Interviewer: The target is a histidine kinase, or possibly one domain of it, and the site is a mostly helical surface with a short loop. The binder is a nanobody.

The target sequence is MPQHDATMAFSRPGGEASGRSRSRSRLLDLEHLSRQTMGDRALEQEVLAMFSHHIGAIRDGIAGADEAERRRLAHTLKGSARSVGAFALADCAQRIEVDPFDRASLSRLAALIGEVRDFIAAISR

The starting nanobody is QLQLVESGGGLVQAGGSMRLSCAASRNIDSFRIGWHRQAPGKQRELVAKISGGGTEYADSVKGRFTISRDNTKNTVYLQMNSLKVEDTAVYYCAAVEGRSFFTYWGQGTQVTVSS

Here is the predicted structure of the unmutated complex.
Amino acid sequence: MPQHDATMAFSRPGGEASGRSRSRSRLLDLEHLSRQTMGDRALEQEVLAMFSHHIGAIRDGIAGADEAERRRLAHTLKGSARSVGAFALADCAQRIEVDPFDRASLSRLAALIGEVRDFIAAISR
Amino acid sequence: QLQLVESGGGLVQAGGSMRLSCAASRNIDSFRIGWHRQAPGKQRELVAKISGGGTEYADSVKGRFTISRDNTKNTVYLQMNSLKVEDTAVYYCAAVEGRSFFTYWGQGTQVTVSS
């Protein structure tokens, strides 16, 4: 178990501090997820795979949705993102739930979903 | 909140059978429910899971173990047949809520298979 970077998992020994920053805790708090899954790595991987699919489907559906559906999708995303530890994504979803036509928040949501999905793919390899 | 309580563990001889129960404090229709196990000194591993999309088993237990659900009793079962010494572990019930992905765990039940 890596002692100085438990959330980055196991095989990432440090290099230079400035050159080795791969912290993605703003995208996904892996310590939070580990607490929820009791350190069961298989369950963590299963939850992350389901979450990656889930947020991809929301990204694909939310841009063309009417106001009511945007609020519903944002509400759903806020809850699921908080549960797995994607807190920045949850905060963005909350802004859209409050104002479904905030173009800045919609653009940021799509970018965050992409970043979170990429991070999940990277730690799942 | 969801509470999960496992029961049915104990000592059994190799080749024997045992059924574990995971009793939930409320309706579990929308949950993915799984059995996981942890042997001393080993990582916890998936044994079997059941969801709206069906069932899945670890290769090491396929054909010997069966997961099932009785939603009227809010209970998930693991029927374990042809038990082997390597099945010895603490068995945990885990639930993932289908929309929120919040995860709940039971306290575990010991299964010991003697040769």
């Amino acid at each position: 178990m890596p002692q100085h970077d438990a959330t980055m998992a196991f095989s990432r020994p440090g290099g230079e501090a400035s050159g080795r920053s791969r912290s993605r805790s703003r995208l996904l708090d892996l310590e939070h997820l580990s607490r929820q899954t009791m350190g069961d790595r298989a369950l963590e991987q299963e939850v992350l795979a389901m979450f990656s699919h889930h947020i991809g489907a929301i990204r694909d559906g939310i841009a063309g949705a009417d106001e009511a559906e945007r609020r519903r999708l944002a509400h759903t995303l806020k809850g699921s993102a908080r549960s797995v530890g994607a807190f920045a994504l949850a905060d963005c979803a909350q802004r859209i739930e409050v104002d479904p036509f905030d173009r800045a928040s919609l653009s940021r949501l799509a970018a965050l979903i992409g970043e979170v999905r990429d991070f999940i793919a990277a730690i799942s390899r | 909140q969801l509470q999960l309580v496992e029961s049915g563990g104990g000592l059994v001889q190799a080749g024997g059978s045992m059924r574990l129960s995971c009793a939930a404090s409320r309706n579990i229709d929308s949950f993915r429910i799984g059995w996981h196990r942890q042997a001393p000194g080993k990582q916890r591993e998936l044994v079997a899971k059941i969801s709206g999309g069906g069932t899945e088993y670890a290769d090491s237990v396929k054909g010997r173990f069966t997961i099932s659900r009785d939603n009227t009793k809010n209970t998930v079962y693991l029927q374990m047949n042809s038990l082997k010494v390597e099945d010895t572990a603490v068995y945990y019930c885990a639930a993932v809520e289908g929309r929120s992905f919040f995860t709940y765990w039971g306290q575990g039940t010991q299964v010991t298979v003697s040769s």

How do they meet?

Designer: Every structure and outcome here is computed, not measured. Numbering runs sequentially along each chain, with no antibody scheme. In the binder's CDR3 loop, Phe101 lies against target Met50, Phe51, His54 and Ser80. Binder Arg32 in CDR1 and Lys49 in CDR2 form salt bridges with target Glu46. From the framework, His36 hydrogen-bonds to target Asp40, while Trp105 covers target Thr37, Met38, Asp40 and Leu43.

Interviewer: What happens with binder Val96 to Leu, in CDR3?

Designer: The variant ranks about the same. Both side chains rest on target Val47 and Met50, so the extra carbon seems to fit this hydrophobic patch without reaching anything new. The starting nanobody remains the working design.

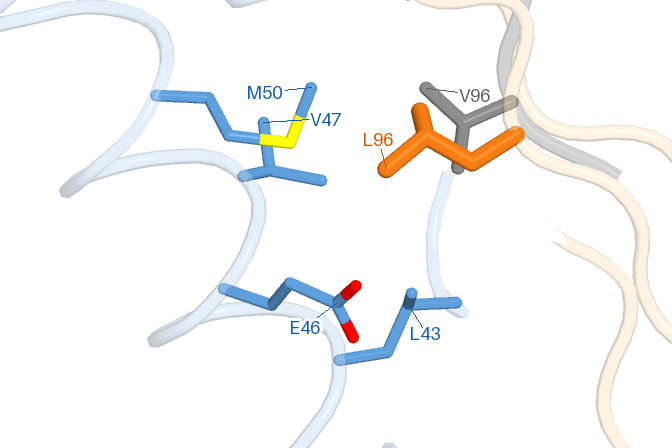
Val96 to Leu, with the old side chain gray, the new one orange, and target Leu43, Glu46, Val47 and Met50 blue. Only one of the repeated predictions is pictured each time, with dashes for its possible hydrogen bonds; the discussion ignores those that don't recur across predictions.

Interviewer: And Phe101 to Leu?

Designer: It ranks far worse. The aromatic ring spans target Met50, Phe51, His54 and Ser80, whereas the leucine variant cannot be placed reliably. A smaller hydrophobic side chain may be too little to anchor the loop as it currently stands.

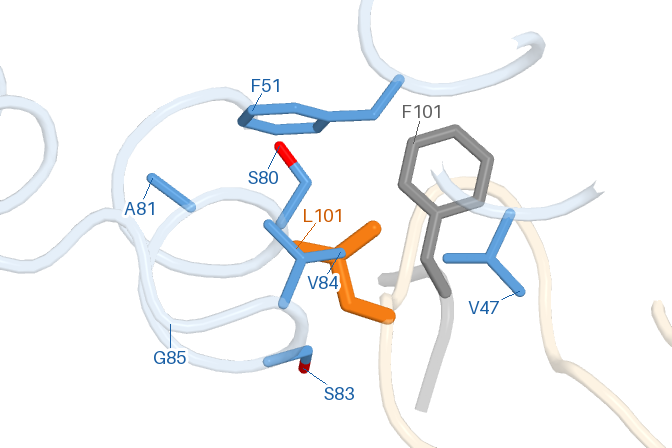
Phe101 to Leu, overlaid on the working design's pose near target Val47, Phe51, Ser80 and Val84.

Interviewer: What about Phe101 to Ser?

Designer: That is far inferior by the score, and no dependable pose emerges. Serine is small and polar, so it probably cannot replace the ring's cover over target Met50 and Phe51.

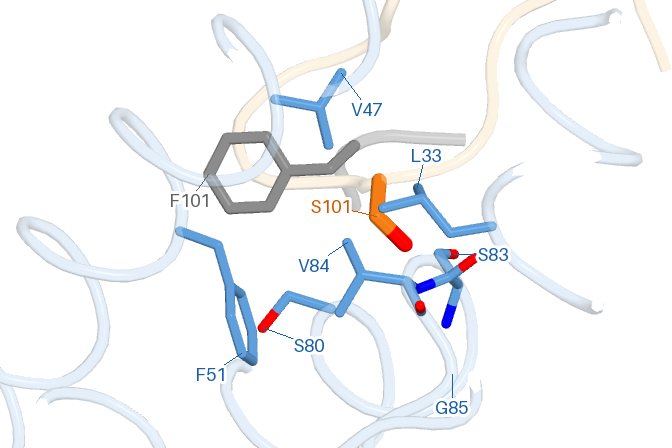
Phe101 to Ser, overlaid on the working design's pose near target Phe51, Ser80 and Val84.

Interviewer: Suppose Phe101 to Tyr comes with Phe102 to Trp.

Designer: Predicted binding weakens greatly. The original rings lie on the target's Met50 patch and Gln36, respectively, but where their replacements sit is uncertain. One adds a hydroxyl and the other bulk, and either could be hard to accommodate.

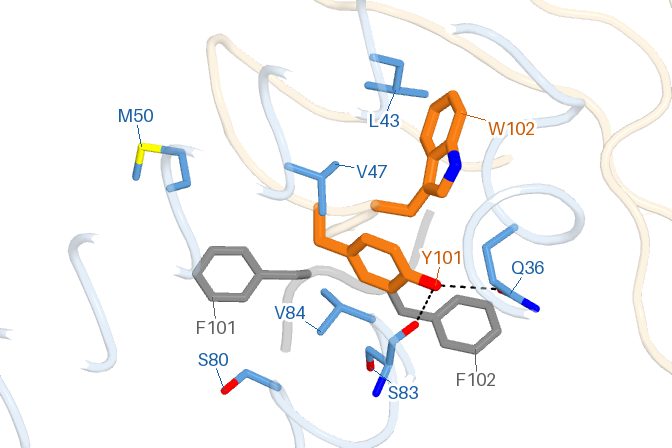
Phe101 to Tyr and Phe102 to Trp, with target Gln36, Met50, Ser80 and Ser83.

Interviewer: How about Arg32 to Ile with Phe102 to Ala?

Designer: This pair ranks worse. Position 32 trades its salt bridge to target Glu46 for hydrophobic contact with Met50. Position 102 leaves target Gln36 and only grazes Ser83. Losing the charge pair is a plausible cost, although this variant alone cannot separate the changes.

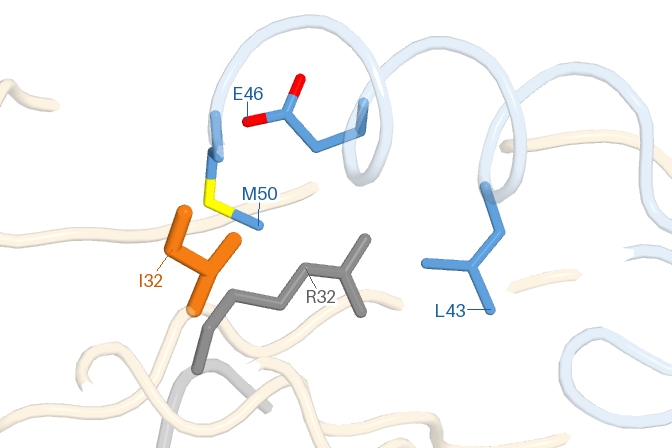
Arg32 to Ile, beside target Leu43, Glu46 and Met50.

Interviewer: What does Phe101 to Asp do?

Designer: It is predicted to weaken binding sharply, with no trustworthy pose. Putting a carboxylate where the ring meets target Met50 and Phe51 would probably strip water from a charge without offering it a partner.

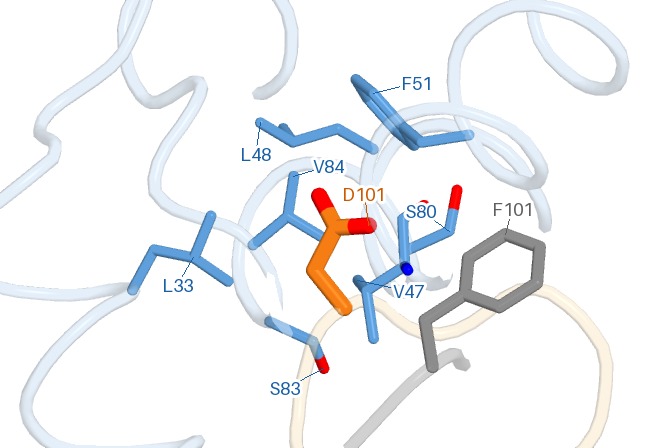
Phe101 to Asp, overlaid on the working design's pose near target Val47, Phe51 and Val84.

Interviewer: And Arg32 to Ser together with Phe101 to Tyr?

Designer: The result ranks far worse. Its contacts are uncertain, but serine cannot reproduce the salt bridge to target Glu46, and tyrosine brings a hydroxyl to a largely nonpolar patch. Either or both may be responsible.

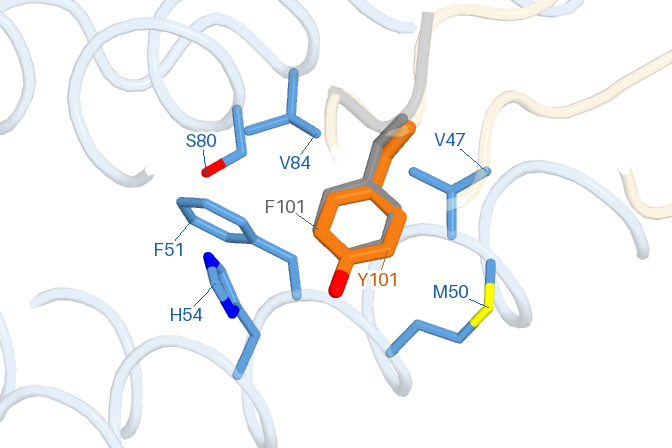
Phe101 to Tyr, among target Met50, Phe51, His54 and Ser80.

Interviewer: What of Phe101 to Leu with Thr103 to Asn?

Designer: By the score, it is far inferior. In the working design, CDR3's Thr103 lightly brushes target Gln36, Thr37, Leu43 and Val47. The variant has no reliable placement, and since Leu101 alone already does badly in this background, it says little about asparagine.

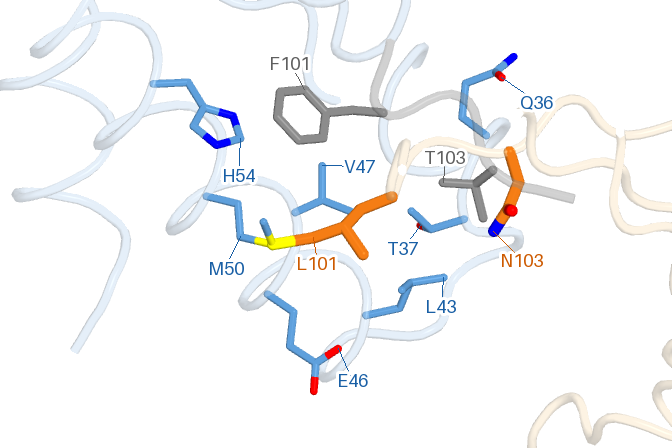
Phe101 to Leu and Thr103 to Asn, with target Gln36, Leu43, Val47 and Met50.

Interviewer: Then Thr103 to Asn by itself?

Designer: That also ranks far worse, and the pose becomes uncertain. Threonine's faint contacts hardly explain so large a loss. Perhaps its branched shape supports the loop, or a more polar amide sits poorly near target Leu43 and Val47.

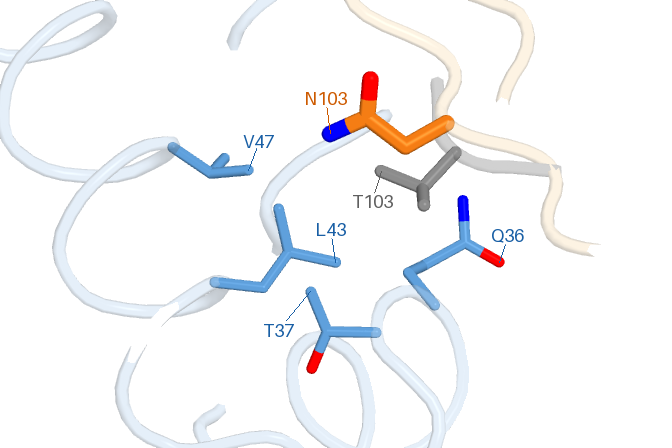
Thr103 to Asn, near target Gln36, Thr37, Leu43 and Val47.

Interviewer: How does Arg32 to Val fare alongside Arg99 to Leu?

Designer: Binding is predicted to weaken. In CDR3, Leu99 removes a positive charge near target Arg72 and just reaches Ser80. Val32 lies on target Met50 but gives up the Glu46 salt bridge. Any relief from repulsion seems too small to offset what the pair loses.

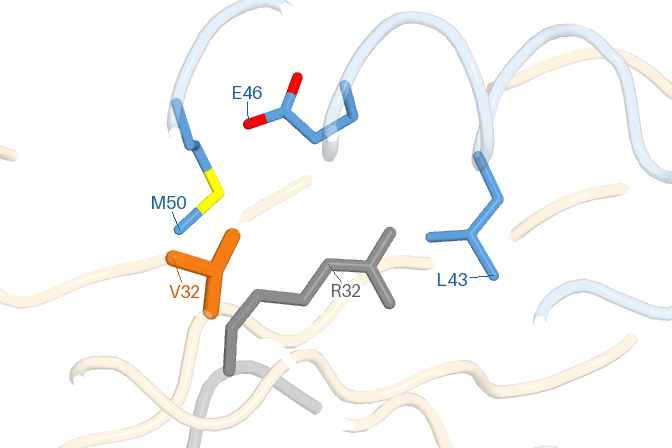
Arg32 to Val, beside target Leu43, Glu46 and Met50.

Interviewer: What about Phe102 to Ala alone?

Designer: It ranks far better and becomes the working design. The ring's contact with target Gln36 disappears and alanine merely skims Ser83, so contacts do not explain the gain. Removing bulk may let CDR3 settle more comfortably. The earlier variant pairing this change with Arg32 to Ile ranks worse than the start, which now points to Ile32 as the costly part.

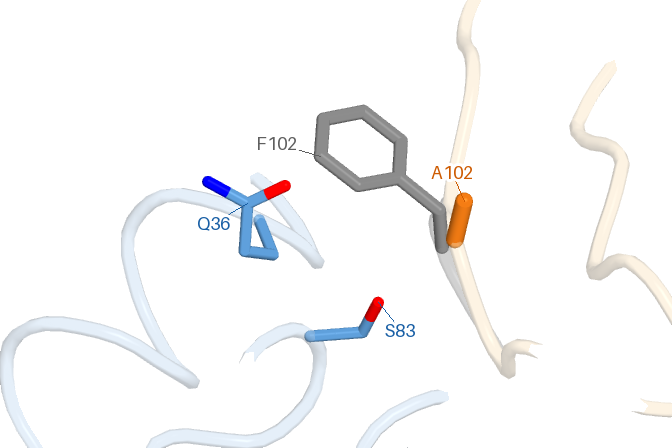
Phe102 to Ala, with target Gln36 and Ser83.

Interviewer: From there, what follows from Ile33 to Val and Thr103 to Ile?

Designer: The variant is superior by the score, and both changes carry forward. Where threonine only brushes target Gln36 and Leu43, isoleucine packs against Gln36. It keeps threonine's branching and adds nonpolar surface, which may help. Position 33 in CDR1 has no persistent target contact either way, but an indirect contribution cannot be excluded.

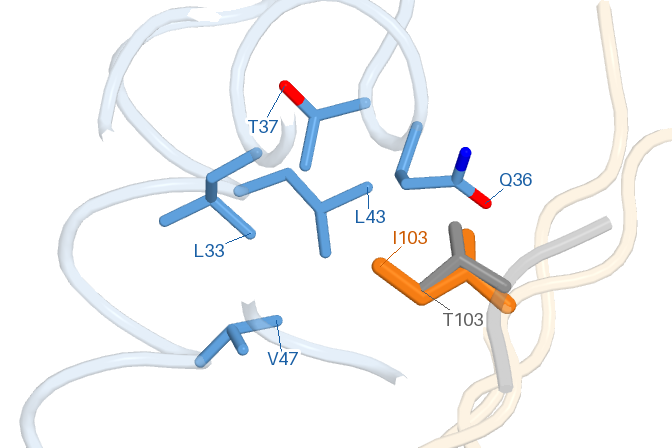
Thr103 to Ile, near target Gln36, Thr37, Leu43 and Val47.

Interviewer: Now take Ile28 to Leu, Phe101 to Leu and Ala102 to His together.

Designer: They are predicted to strengthen binding, and all three join the working design. His102 hydrogen-bonds to target Ser83, which alanine hardly reaches. Leu101 loses target His54 but keeps Met50, Phe51, Ser80 and Val84. Position 28 in CDR1 has no stable target contact before or after. In the framework, Leu46 gains a backbone hydrogen bond to target Asp40, while His36 stops packing against that residue.

Leucine at 101 is therefore tolerated here, unlike in the starting nanobody. Its altered neighbors may supply the support it needs, but no single change can take the credit.

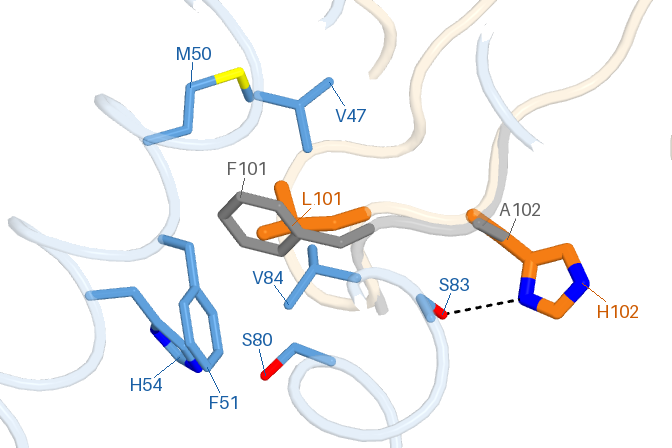
Phe101 to Leu and Ala102 to His, with target Met50, Phe51, Ser80, Ser83 and Val84.

Interviewer: What comes of Arg32 to Gly with His102 to Tyr?

Designer: It ranks worse than the working design. Glycine loses the salt bridge to target Glu46, and tyrosine reduces the Ser83 hydrogen bond to a glancing touch. Contact with target Val47 also passes from binder Val96 to Leu101. Either lost polar interaction could account for the decline.

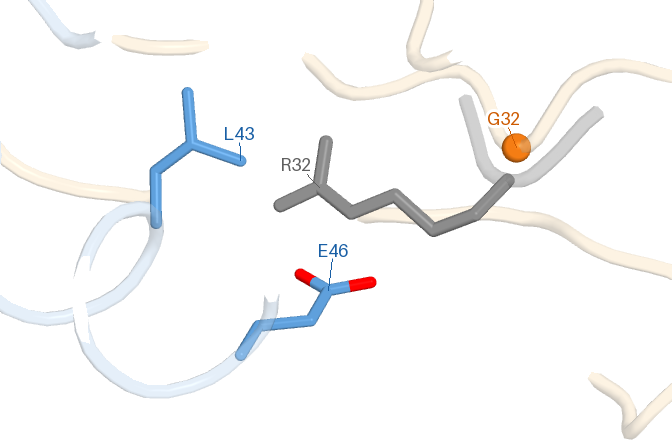
Arg32 to Gly, beside target Leu43 and Glu46.

Interviewer: And Arg99 to Tyr, Ser100 to Gly and Leu101 to Ile?

Designer: That combination is inferior by the score. Tyr99 makes a backbone hydrogen bond with target His54, which arginine only grazes. The backbone bond to target Ser83 moves from binder position 100 to 101. Ile101 gains target His54 but loses Val84, and binder Ile103 picks up target Val47. The loop appears to sit differently, and glycine's flexibility may add a cost that the new contacts do not repay.

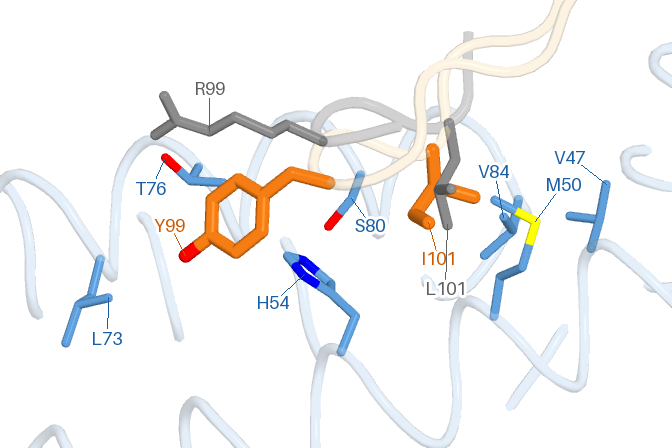
Leu101 to Ile and Arg99 to Tyr, with target Met50, His54, Thr76, Ser80 and Val84.

Interviewer: How about Arg99 to Ser, Leu101 to Arg and Ile103 to Thr?

Designer: Predicted binding is much weaker, and the complex has no convincing pose. Arginine would bring a charge to the place where leucine meets target Met50, Phe51 and Val84, while threonine may give up the packing on Gln36. Both are plausible causes, though neither can be separated from the change at 99.

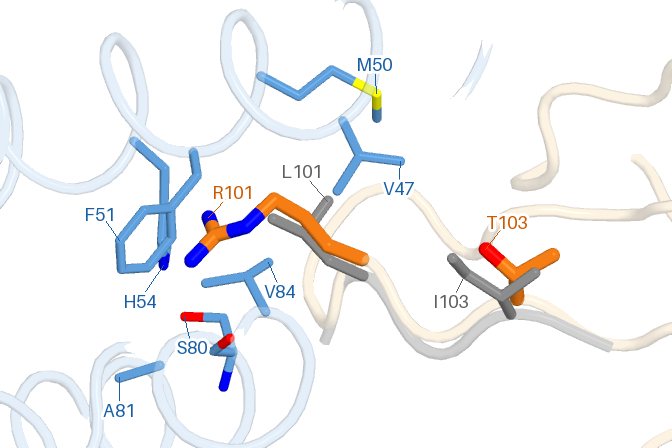
Leu101 to Arg and Ile103 to Thr, overlaid on the working design's pose near target Val47, Met50, Phe51 and Val84.

Interviewer: What happens with Arg99 to Glu, Ser100 to Thr and Leu101 to Ile?

Designer: This variant ranks worse. Glu99 comes near target Arg72 but forms no salt bridge. Thr100 loses the backbone bond to target Ser83, which Ile101 takes over. Ile101 keeps target Met50 and Ser80 but lets go of Phe51 and Val84, while binder Ile103 gains target Val47. Both Ile101 variants lose Val84, suggesting that leucine's shape fits better, although both carry other changes.

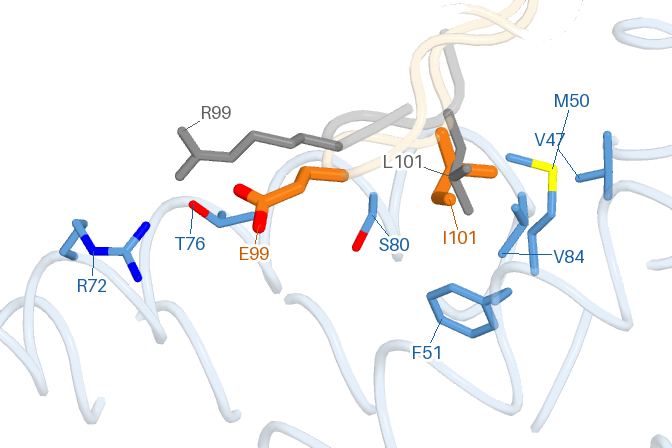
Leu101 to Ile and Arg99 to Glu, with target Met50, Phe51, Arg72, Ser80 and Val84.

Interviewer: And Arg32 to Ser with Leu101 to Tyr?

Designer: The pair is far inferior by the score. Ser32 scarcely reaches target Glu46, and the salt bridge is gone. Tyr101 exchanges target Val84 for His54 and takes over binder Ser100's backbone bond to Ser83. Binder Leu46 and Val96 also lose their packing on target Ala42 and Val47, respectively, so the disturbance seems to spread across the interface.

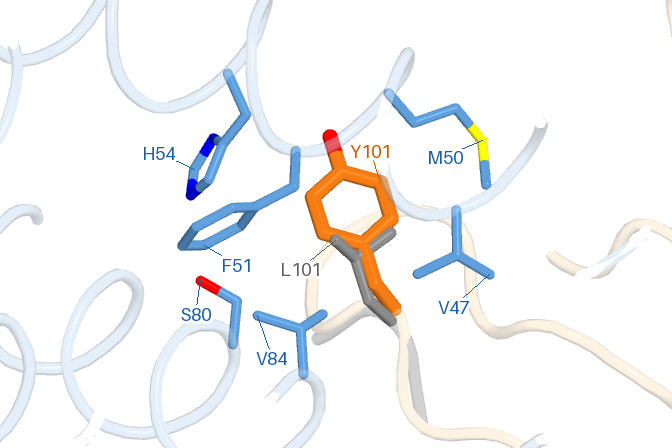
Leu101 to Tyr, among target Met50, Phe51, His54, Ser80 and Val84.

Interviewer: Which design ranks best overall?

Designer: The one carrying Ile28 to Leu, Ile33 to Val, Phe101 to Leu, Phe102 to His and Thr103 to Ile. It ranks far better than the start, and its interface is predicted with confidence.

Its sequence is QLQLVESGGGLVQAGGSMRLSCAASRNLDSFRVGWHRQAPGKQRELVAKISGGGTEYADSVKGRFTISRDNTKNTVYLQMNSLKVEDTAVYYCAAVEGRSLHIYWGQGTQVTVSS

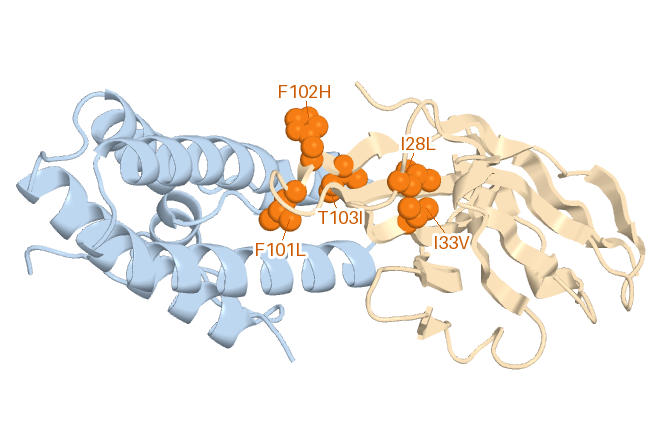
The whole final complex, with the target pale blue, the binder pale orange and the side chains that differ from the start as orange spheres.

Interviewer: So what does this target want from a binder?

Designer: The predictions favor a hydrophobic side chain at binder position 101, against target Met50, Phe51, Ser80 and Val84: phenylalanine in the starting loop, or leucine with the final neighbors. At 102, they prefer alanine to phenylalanine, and the best design has a histidine bonded to target Ser83. That design also bonds to Ser83 through Ser100's backbone and sets Ile103 against target Gln36. Valine and leucine rank alike at 96 in the starting background.

Around this core, they favor keeping Arg32 paired with target Glu46. Binder Lys49 shares that partner, and framework His36 and Trp105 hold the target's short loop, though no variant tests those three. The predictions argue against charged or polar side chains at 101, against asparagine at 103, and against trading away the Arg32 salt bridge. Tyrosine at 101 also looks unpromising, although it appears only alongside other changes.